Mutating a nanobody against a UXT-like protein

The target, a UXT-like protein from Zophobas morio: MMNPQEVGTKVREYHSFLEDTLKRDLADVQAKLEDKVKQYKEWEEVKQVTKALDEFKEKDCDMVVRMGLGCGVHVTGEVSDYERTYVDVGLGYFLEMDTKEADKYSDIRMRSLKKDIEHYRKLAVHIKVNIKMVLLAINELQSLMLK

The starting nanobody: EVQLLESGGGLVQAGDSLRLSCAASGRTSILSLMGWFRQAPGKEREFVAAISKSDGSTYYADSVKGRFTISRDNAKNTVYLQMNSLKPEDTAIYYCAADDLIIRALIYSPEVYYYWGQGTQVTVSS

A model of the two together, with the target as the first chain:
Amino acid sequence: MMNPQEVGTKVREYHSFLEDTLKRDLADVQAKLEDKVKQYKEWEEVKQVTKALDEFKEKDCDMVVRMGLGCGVHVTGEVSDYERTYVDVGLGYFLEMDTKEADKYSDIRMRSLKKDIEHYRKLAVHIKVNIKMVLLAINELQSLMLK
Amino acid sequence: EVQLLESGGGLVQAGDSLRLSCAASGRTSILSLMGWFRQAPGKEREFVAAISKSDGSTYYADSVKGRFTISRDNAKNTVYLQMNSLKPEDTAIYYCAADDLIIRALIYSPEVYYYWGQGTQVTVSS
Repeated sequence: MMNPQEVGTKVREYHSFLEDTLKRDLADVQAKLEDKVKQYKEWEEVKQVTKALDEFKEKDCDMVVRMGLGCGVHVTGEVSDYERTYVDVGLGYFLEMDTKEADKYSDIRMRSLKKDIEHYRKLAVHIKVNIKMVLLAINELQSLMLK
Repeated sequence: EVQLLESGGGLVQAGDSLRLSCAASGRTSILSLMGWFRQAPGKEREFVAAISKSDGSTYYADSVKGRFTISRDNAKNTVYLQMNSLKPEDTAIYYCAADDLIIRALIYSPEVYYYWGQGTQVTVSS
């Protein structure tokens, strides 16, 4: 059975582990998760754009859009070529794709992101379980000190 | 999108040394942690060693501390496990593992590692 000084030392060790390690680890995982979820939503938007382009192509009409020129200035433009899109694939590179290729590419990216999201969600759960266990251990040790 | 390939396994005598290599390919720039696990027949996969890519910190299981050394070659995206004073108990399939985060509280847990190699057999005869 631990003496009061040993109990106090252990409580301080658990508090340090909680604050300096577990909470920091959780914040890092949550930041990664948030970034991956954001990327996933951006690819969902790409899929919605490809659907809109196919609908305009099917109706054989021009799409009128507001185009930004920078510095807060916008102009009216017309899109008449729906068969070619330029998809940002990273590092400043754009690849020319038709709407079927863009939809397929976005599906591939979303499946990869979903795997990443699941990994980070599992890590967050593991860390949260450890946080709860440490808090319970602190509470139990503190009750022994009050006896 | 990251692939890990182990090499350097084999059959050796107790007391011998062996050096394992793990080469990473693909999107290796995202990796923060690389390490080694091992699995003997009928047992669970156990942590052996890991090294941080950012600051070079190393982590070892107690059973290998002082006998095994983990190191890395930044230019080749390769991690090495130098295994000295090998024992029959070290017989296992050795797996390279990696992740893009360092979860210090869980570094010994295989669930923390997202990427895995196919393994290399190390057999230590008495």

The site is helical, with one stretch of the target running from Phe17 to Lys32 and another from Ser112 to Asn130. The binder meets it through CDR3, where all mutations fall unless noted. Numbering is sequential along each chain, without an antibody scheme. Every structure and binding outcome here is computed, and nothing is measured. Each round mutates the template, the best design up to that point.

Round 1. What happens with Ile30 to Ser, in CDR1, and Arg104 to Tyr?

Prediction: The modelled interface improves, making this the template. Position 30 has no lasting target contact either way, and position 104 keeps its backbone hydrogen bond to target Asp25. Binder Asp100 trades a hydrogen bond to target Tyr120 for packing against Lys32. These contacts do not explain the gain.

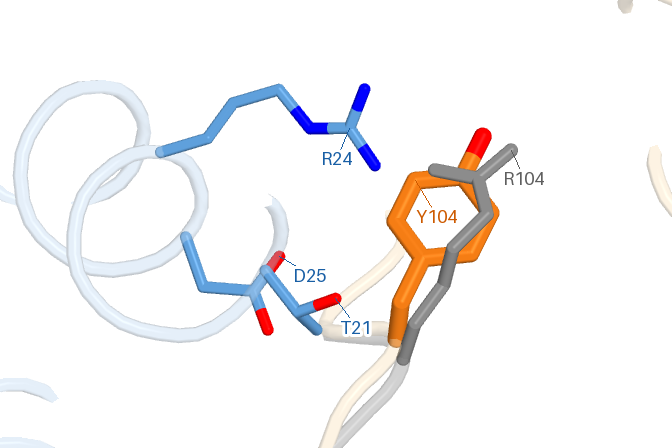
Arg104 to Tyr near target Thr21, Arg24 and Asp25, with the old side chain gray, the new one orange and target residues blue. These views use one predicted model apiece and draw its polar contacts as dashes; the description keeps to bonds found in a majority of the models.

Round 2. How do Leu101 to Trp and Glu111 to Tyr fare?

Prediction: The pair is computed to be strongly unfavorable, with no reliable pose. Leu101 rests against target Val29, Lys32 and Tyr120 in the template, while Glu111 grazes His119, Leu123 and His126. A large ring may be hard to fit in either place.

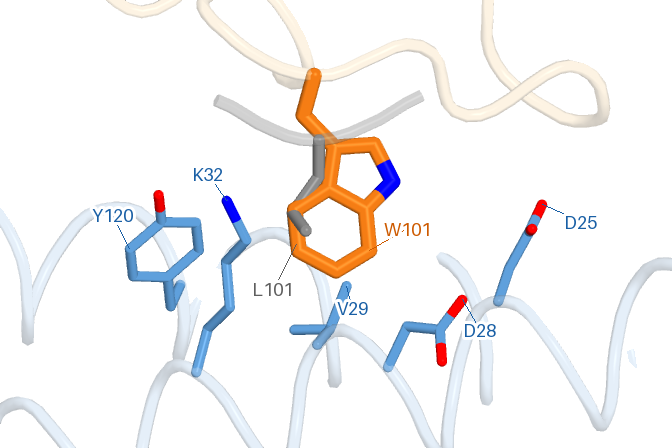
Leu101 to Trp among target Asp25, Asp28, Val29, Lys32 and Tyr120.

Round 3. What about Tyr104 to Trp with Tyr114 to Gly?

Prediction: The modelled interface deteriorates sharply, and the binder cannot be placed with confidence. Tyr114 normally lies against target Lys115, Asp116 and His119 and hydrogen-bonds to Asp116. Glycine has no side chain for that work, although the bulkier ring at 104 may also contribute.

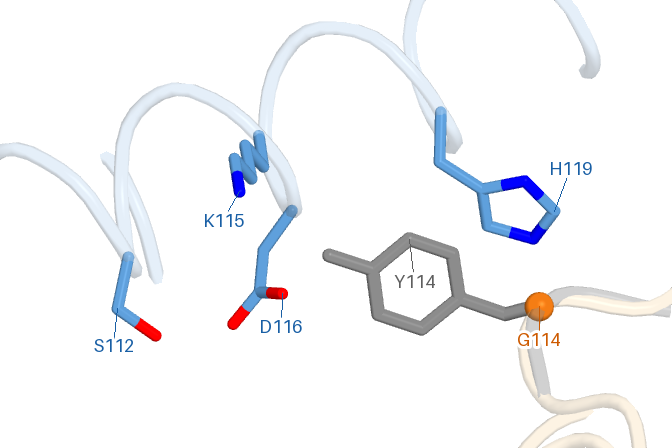
Tyr114 to Gly, overlaid on the template's pose, near target Lys115, Asp116 and His119.

Round 4. What follows from Ile103 to Val and Val112 to Ala?

Prediction: Together they are computed to be favorable, and both enter the template. Val103 keeps contact with target Asp25 and Ile127 but gives up Val29, and Ala112 only brushes Leu123, which valine packed against. Binder Leu101 shifts from target Lys32 to Asp28, and binder Asp100 loses its salt bridge to Lys32. Smaller side chains may let the loop settle more comfortably.

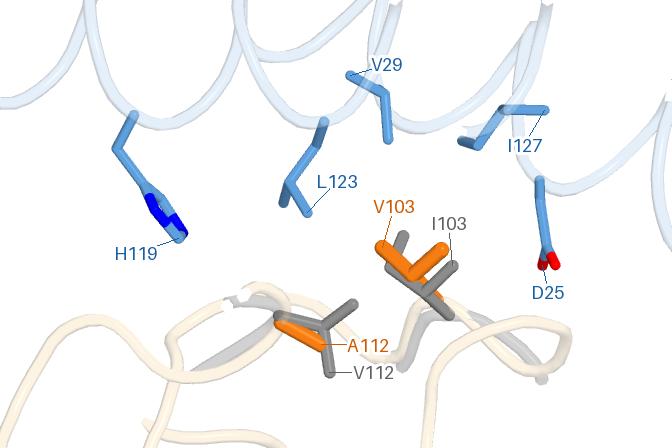
Ile103 to Val and Val112 to Ala, with target Asp25, Val29, His119, Leu123 and Ile127.

Round 5. Where do Tyr104 to Lys and Ala112 to Val lead?

Prediction: The modelled interface deteriorates. Lys104 retains the backbone bond to target Asp25, and Val112 adds one to His119, while binder Leu101 slips from target Asp28 back to Lys32. The pair restores a positive charge at 104 and valine at 112, both discarded in earlier gains, so either could be responsible.

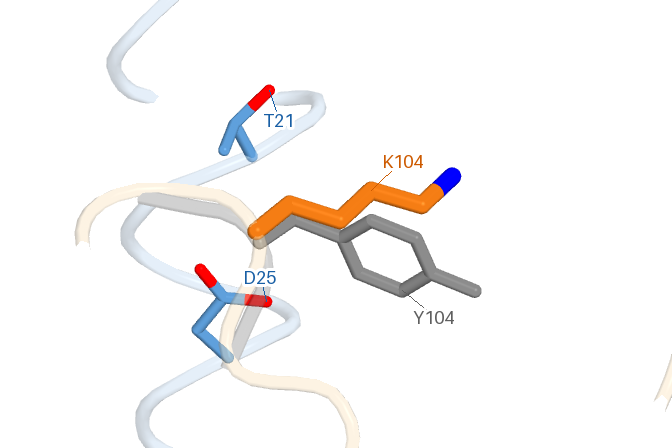
Tyr104 to Lys beside target Thr21 and Asp25.

Round 6. What do Leu101 to Gly and Tyr113 to Gly do?

Prediction: They are computed to be very unfavorable, leaving the pose uncertain. Leucine's packing against target Asp28, Val29 and Tyr120 is removed, along with a tyrosine that just reaches His119. Two glycines may also make the loop too flexible.

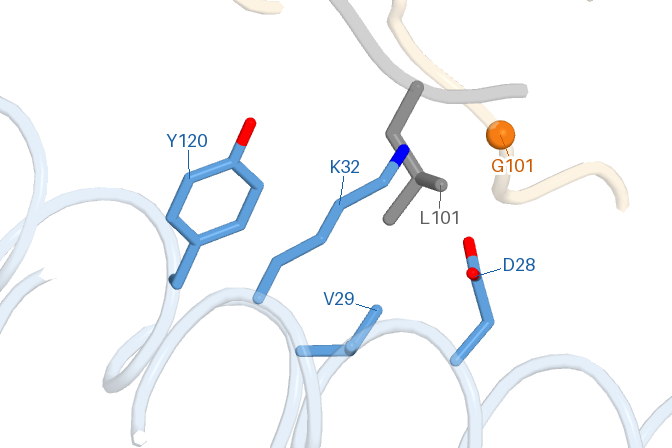
Leu101 to Gly near target Asp28, Val29, Lys32 and Tyr120.

Round 7. How does the design respond to Asp99 to Ala and Ala105 to Ser?

Prediction: The modelled interface improves, and the template takes both mutations. Position 99 gives up its hydrogen bond to target His119. Ser105 keeps alanine's contact with target Phe17 and its backbone bond to Asp25, and adds a side-chain hydrogen bond to Asp25. A small hydroxyl suits a neighboring carboxylate, which plausibly helps, though serine is not tested alone.

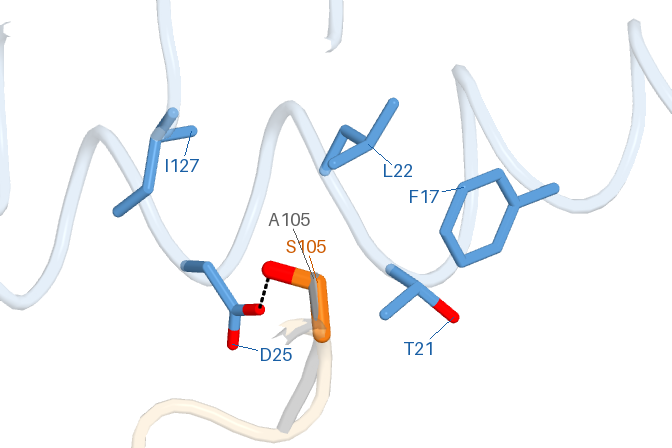
Ala105 to Ser among target Phe17, Thr21, Leu22, Asp25 and Ile127.

Round 8. What comes of Leu106 to Gln and Ala112 to Asp?

Prediction: The result is computed to be highly unfavorable, and no dependable pose emerges. In the template, Leu106 leans on target His126 and Ala112 sits close to His119 and Leu123. Polar groups here may shed water without finding good partners.

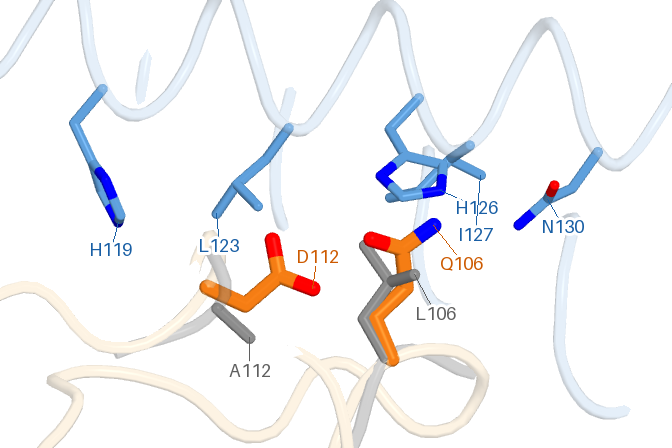
Leu106 to Gln and Ala112 to Asp, overlaid on the template's pose, near target Leu123, His126 and Ile127.

Round 9. And Asp100 to Glu with Val103 to Ile?

Prediction: The modelled interface is about as good as before, so the template stays. The longer Glu100 forms a salt bridge with target Lys32, and Ile103 adds Val29 and Leu123 to its target contacts. More contacts need not mean better predicted binding. The tolerance of isoleucine also hints that Ala112 mattered more in round 4.

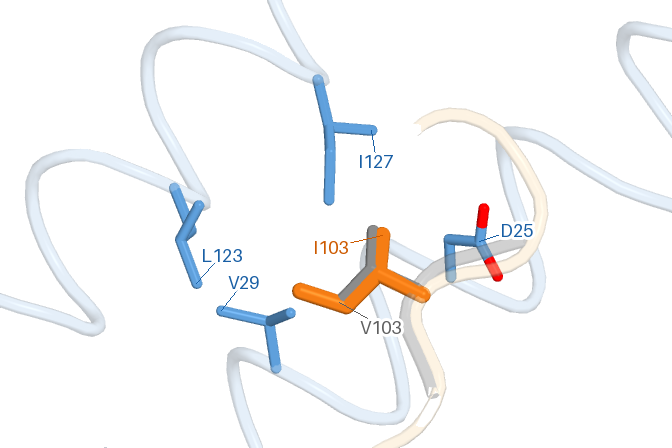
Val103 to Ile among target Asp25, Val29, Leu123 and Ile127.

Round 10. What is the effect of Leu101 to Glu and Tyr114 to Gly?

Prediction: This combination is computed to be unfavorable. Glu101 touches target Lys32 and hydrogen-bonds to Tyr120, but abandons Asp28 and Val29. Gly114 loses the tyrosine's hold on target Asp116 and His119. A pose survives, suggesting that Gly114 alone does not account for round 3.

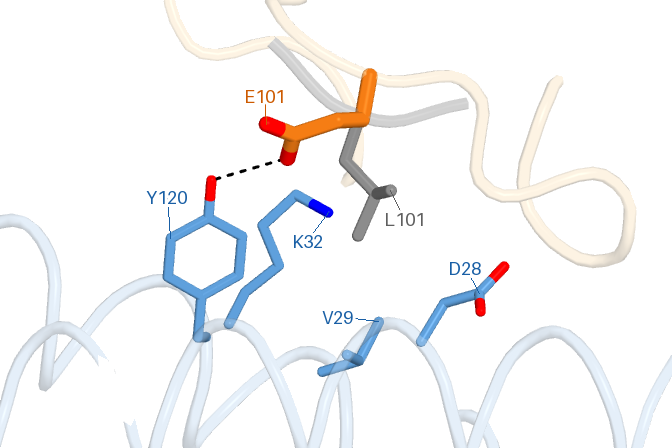
Leu101 to Glu near target Asp28, Val29, Lys32 and Tyr120.

Round 11. How about Asp100 to Phe and Tyr113 to Phe?

Prediction: The modelled interface deteriorates greatly, and the binder adopts a different pose. Position 100 moves from the edge of target Lys32 and Tyr120 to lie against Glu13, Tyr14 and Phe17, while position 113 drifts from His119 toward His126. The new hydrophobic ring at 100 may favor a competing patch.

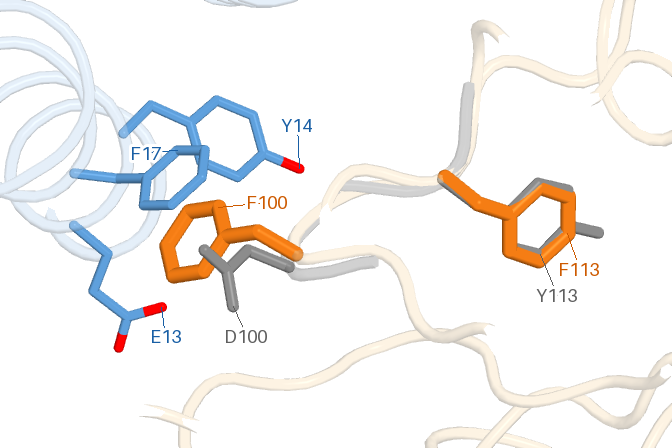
Asp100 to Phe and Tyr113 to Phe, with the old binder overlaid on the new pose, near target Glu13, Tyr14 and Phe17.

Round 12. What do Val103 to Lys and Glu111 to Gln bring?

Prediction: They are computed to be strongly unfavorable. Lys103 gains a salt bridge to target Asp28 but leaves Ile127. Gln111 loses the glutamate's packing against target Leu123 and His126 and its hydrogen bond to His126. Binder Leu101 also comes away from target Asp28 and Val29, and Tyr104 loses its backbone bond to Asp25. The salt bridge seems poor compensation.

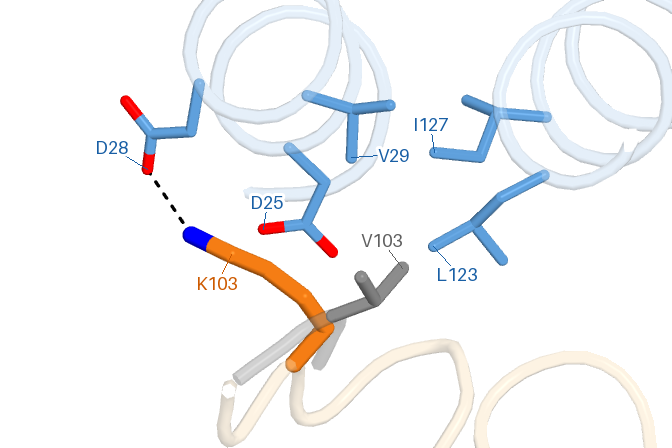
Val103 to Lys among target Asp25, Asp28, Val29, Leu123 and Ile127.

Round 13. What happens after Ile102 to Tyr and Ser109 to Gln?

Prediction: The modelled interface deteriorates. Tyr102 loses isoleucine's glancing contact with target Asp25, while Gln109 reaches further than serine to rest on His126. Other contacts appear, including binder Tyr104 with target Thr21, but binder Ser105 parts from target Phe17. The loop may be sitting less well.

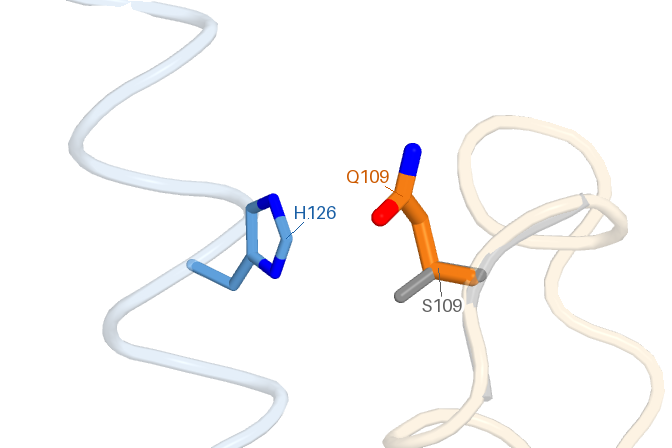
Ser109 to Gln beside target His126.

Round 14. How do Val103 to Ser and Leu106 to Gly turn out?

Prediction: The pair is computed to be unfavorable. Ser103 touches target Leu123 in place of Asp25 and Ile127, and Gly106 no longer covers His126. Losing this nonpolar surface probably costs more than binder Ser105 recovers by reaching target Leu22.

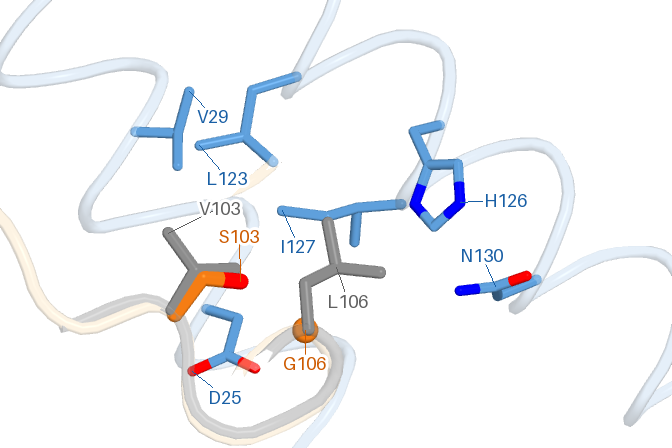
Val103 to Ser and Leu106 to Gly, with target Asp25, Leu123, His126 and Ile127.

Round 15. What should we expect from Asp100 to Ser and Glu111 to Asp?

Prediction: The modelled interface holds level, and the template is kept. Position 100 remains peripheral, near target Tyr120. The shorter Asp111 only skims target Leu123 and His126 and lacks the hydrogen bond. That bond therefore looks dispensable, and the negative charge, which aspartate preserves, may matter more.

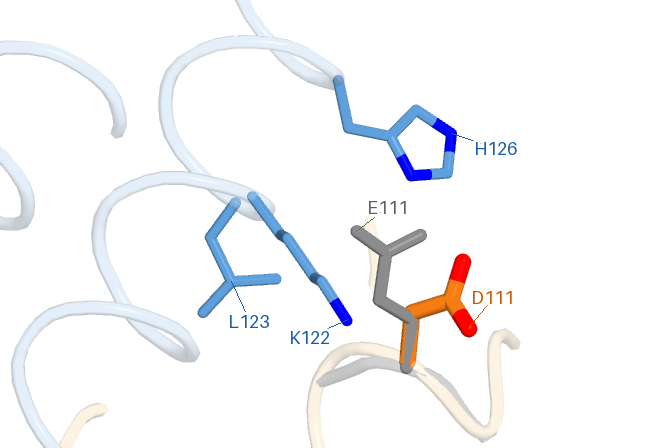
Glu111 to Asp near target Lys122, Leu123 and His126.

Round 16. Where do Leu101 to Ile and Ile102 to Phe take the design?

Prediction: They are computed to be unfavorable. Ile101 keeps target Asp28 and Val29 but exchanges Tyr120 for Lys32, and Phe102 still only grazes Asp25. The surrounding contacts shift as in round 13, with binder Ser105 again leaving target Phe17, so a ring at 102 may be the shared cause.

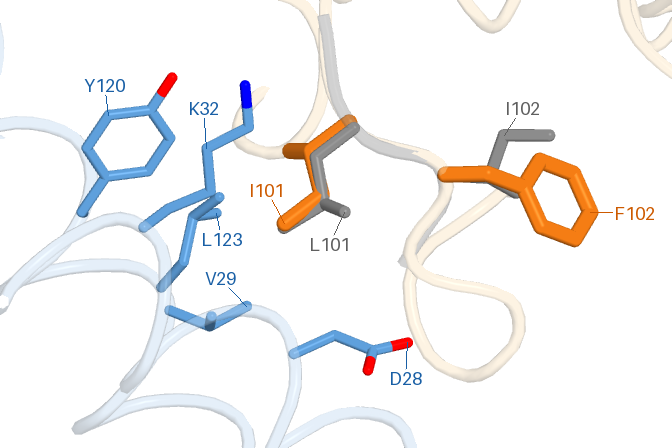
Leu101 to Ile and Ile102 to Phe, with target Asp28, Val29, Lys32 and Tyr120.

Round 17. What results from Glu111 to Trp and Tyr113 to Asp?

Prediction: The modelled interface deteriorates severely, with no trustworthy placement. Tryptophan replaces the acid beside target Leu123 and His126 with a bulky neutral ring. Aspartate replaces a ring with a charge near target His119. Either might unsettle the loop.

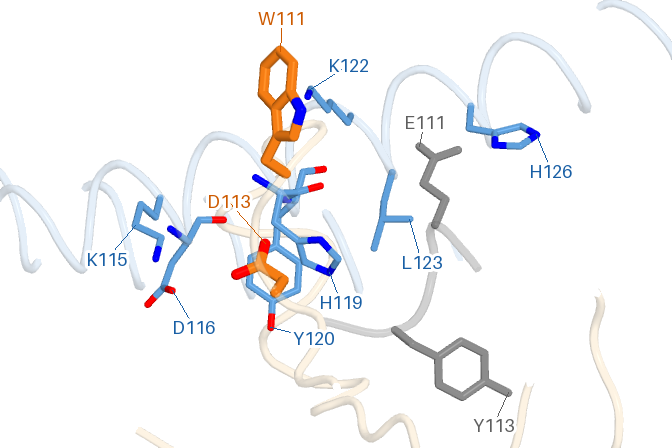
Glu111 to Trp and Tyr113 to Asp, overlaid on the template's pose, near target His119, Lys122, Leu123 and His126.

Round 18. What of Tyr104 to His and Tyr113 to Ser?

Prediction: These are computed to be very unfavorable, and the pose is unresolved. In the template, Tyr104 bonds to target Asp25 through its backbone and Tyr113 hardly meets His119, so direct contacts explain little. The tyrosines may help shape the loop.

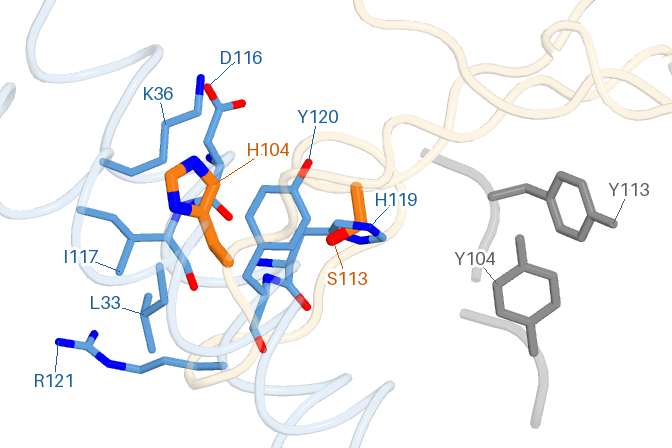
Tyr104 to His and Tyr113 to Ser, overlaid on the template's pose, with target Asp116, His119 and Tyr120.

The best design is the template from round 7, carrying Ser30, Ala99, Val103, Tyr104, Ser105 and Ala112. Its interface is confidently modelled and predicted to be far better than the starting one.

Its sequence: EVQLLESGGGLVQAGDSLRLSCAASGRTSSLSLMGWFRQAPGKEREFVAAISKSDGSTYYADSVKGRFTISRDNAKNTVYLQMNSLKPEDTAIYYCAAADLIVYSLIYSPEAYYYWGQGTQVTVSS

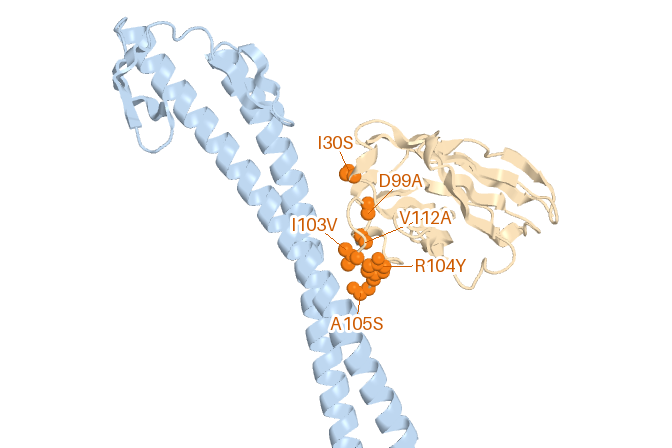
The whole final complex, with the target pale blue, the binder pale orange and side chains that differ from the start as orange spheres.

What does this target want from a binder? Since the mutations come in pairs, each preference is an inference. The predictions favor a CDR3 that lays aliphatic side chains against the helices: Leu101 on target Asp28, Val29 and Tyr120, valine or isoleucine at 103 on Asp25 and Ile127, and Leu106 on His126. They favor hydrogen bonds to target Asp25 from the backbone of Tyr104 and from Ser105, which also touches Phe17. Along the other stretch, they favor an acid at 111 near target Leu123 and His126, a small alanine at 112, and Tyr114 against Asp116 and His119. Tyr113 is worth keeping despite its slight contact, since every design that replaces it is computed to be much worse.

Position 100 tolerates aspartate, glutamate or serine. The predictions argue against aromatic rings at 100, 101, 102 and 111, against glycine or polar replacements for the aliphatic contacts, and against trading that packing for a salt bridge.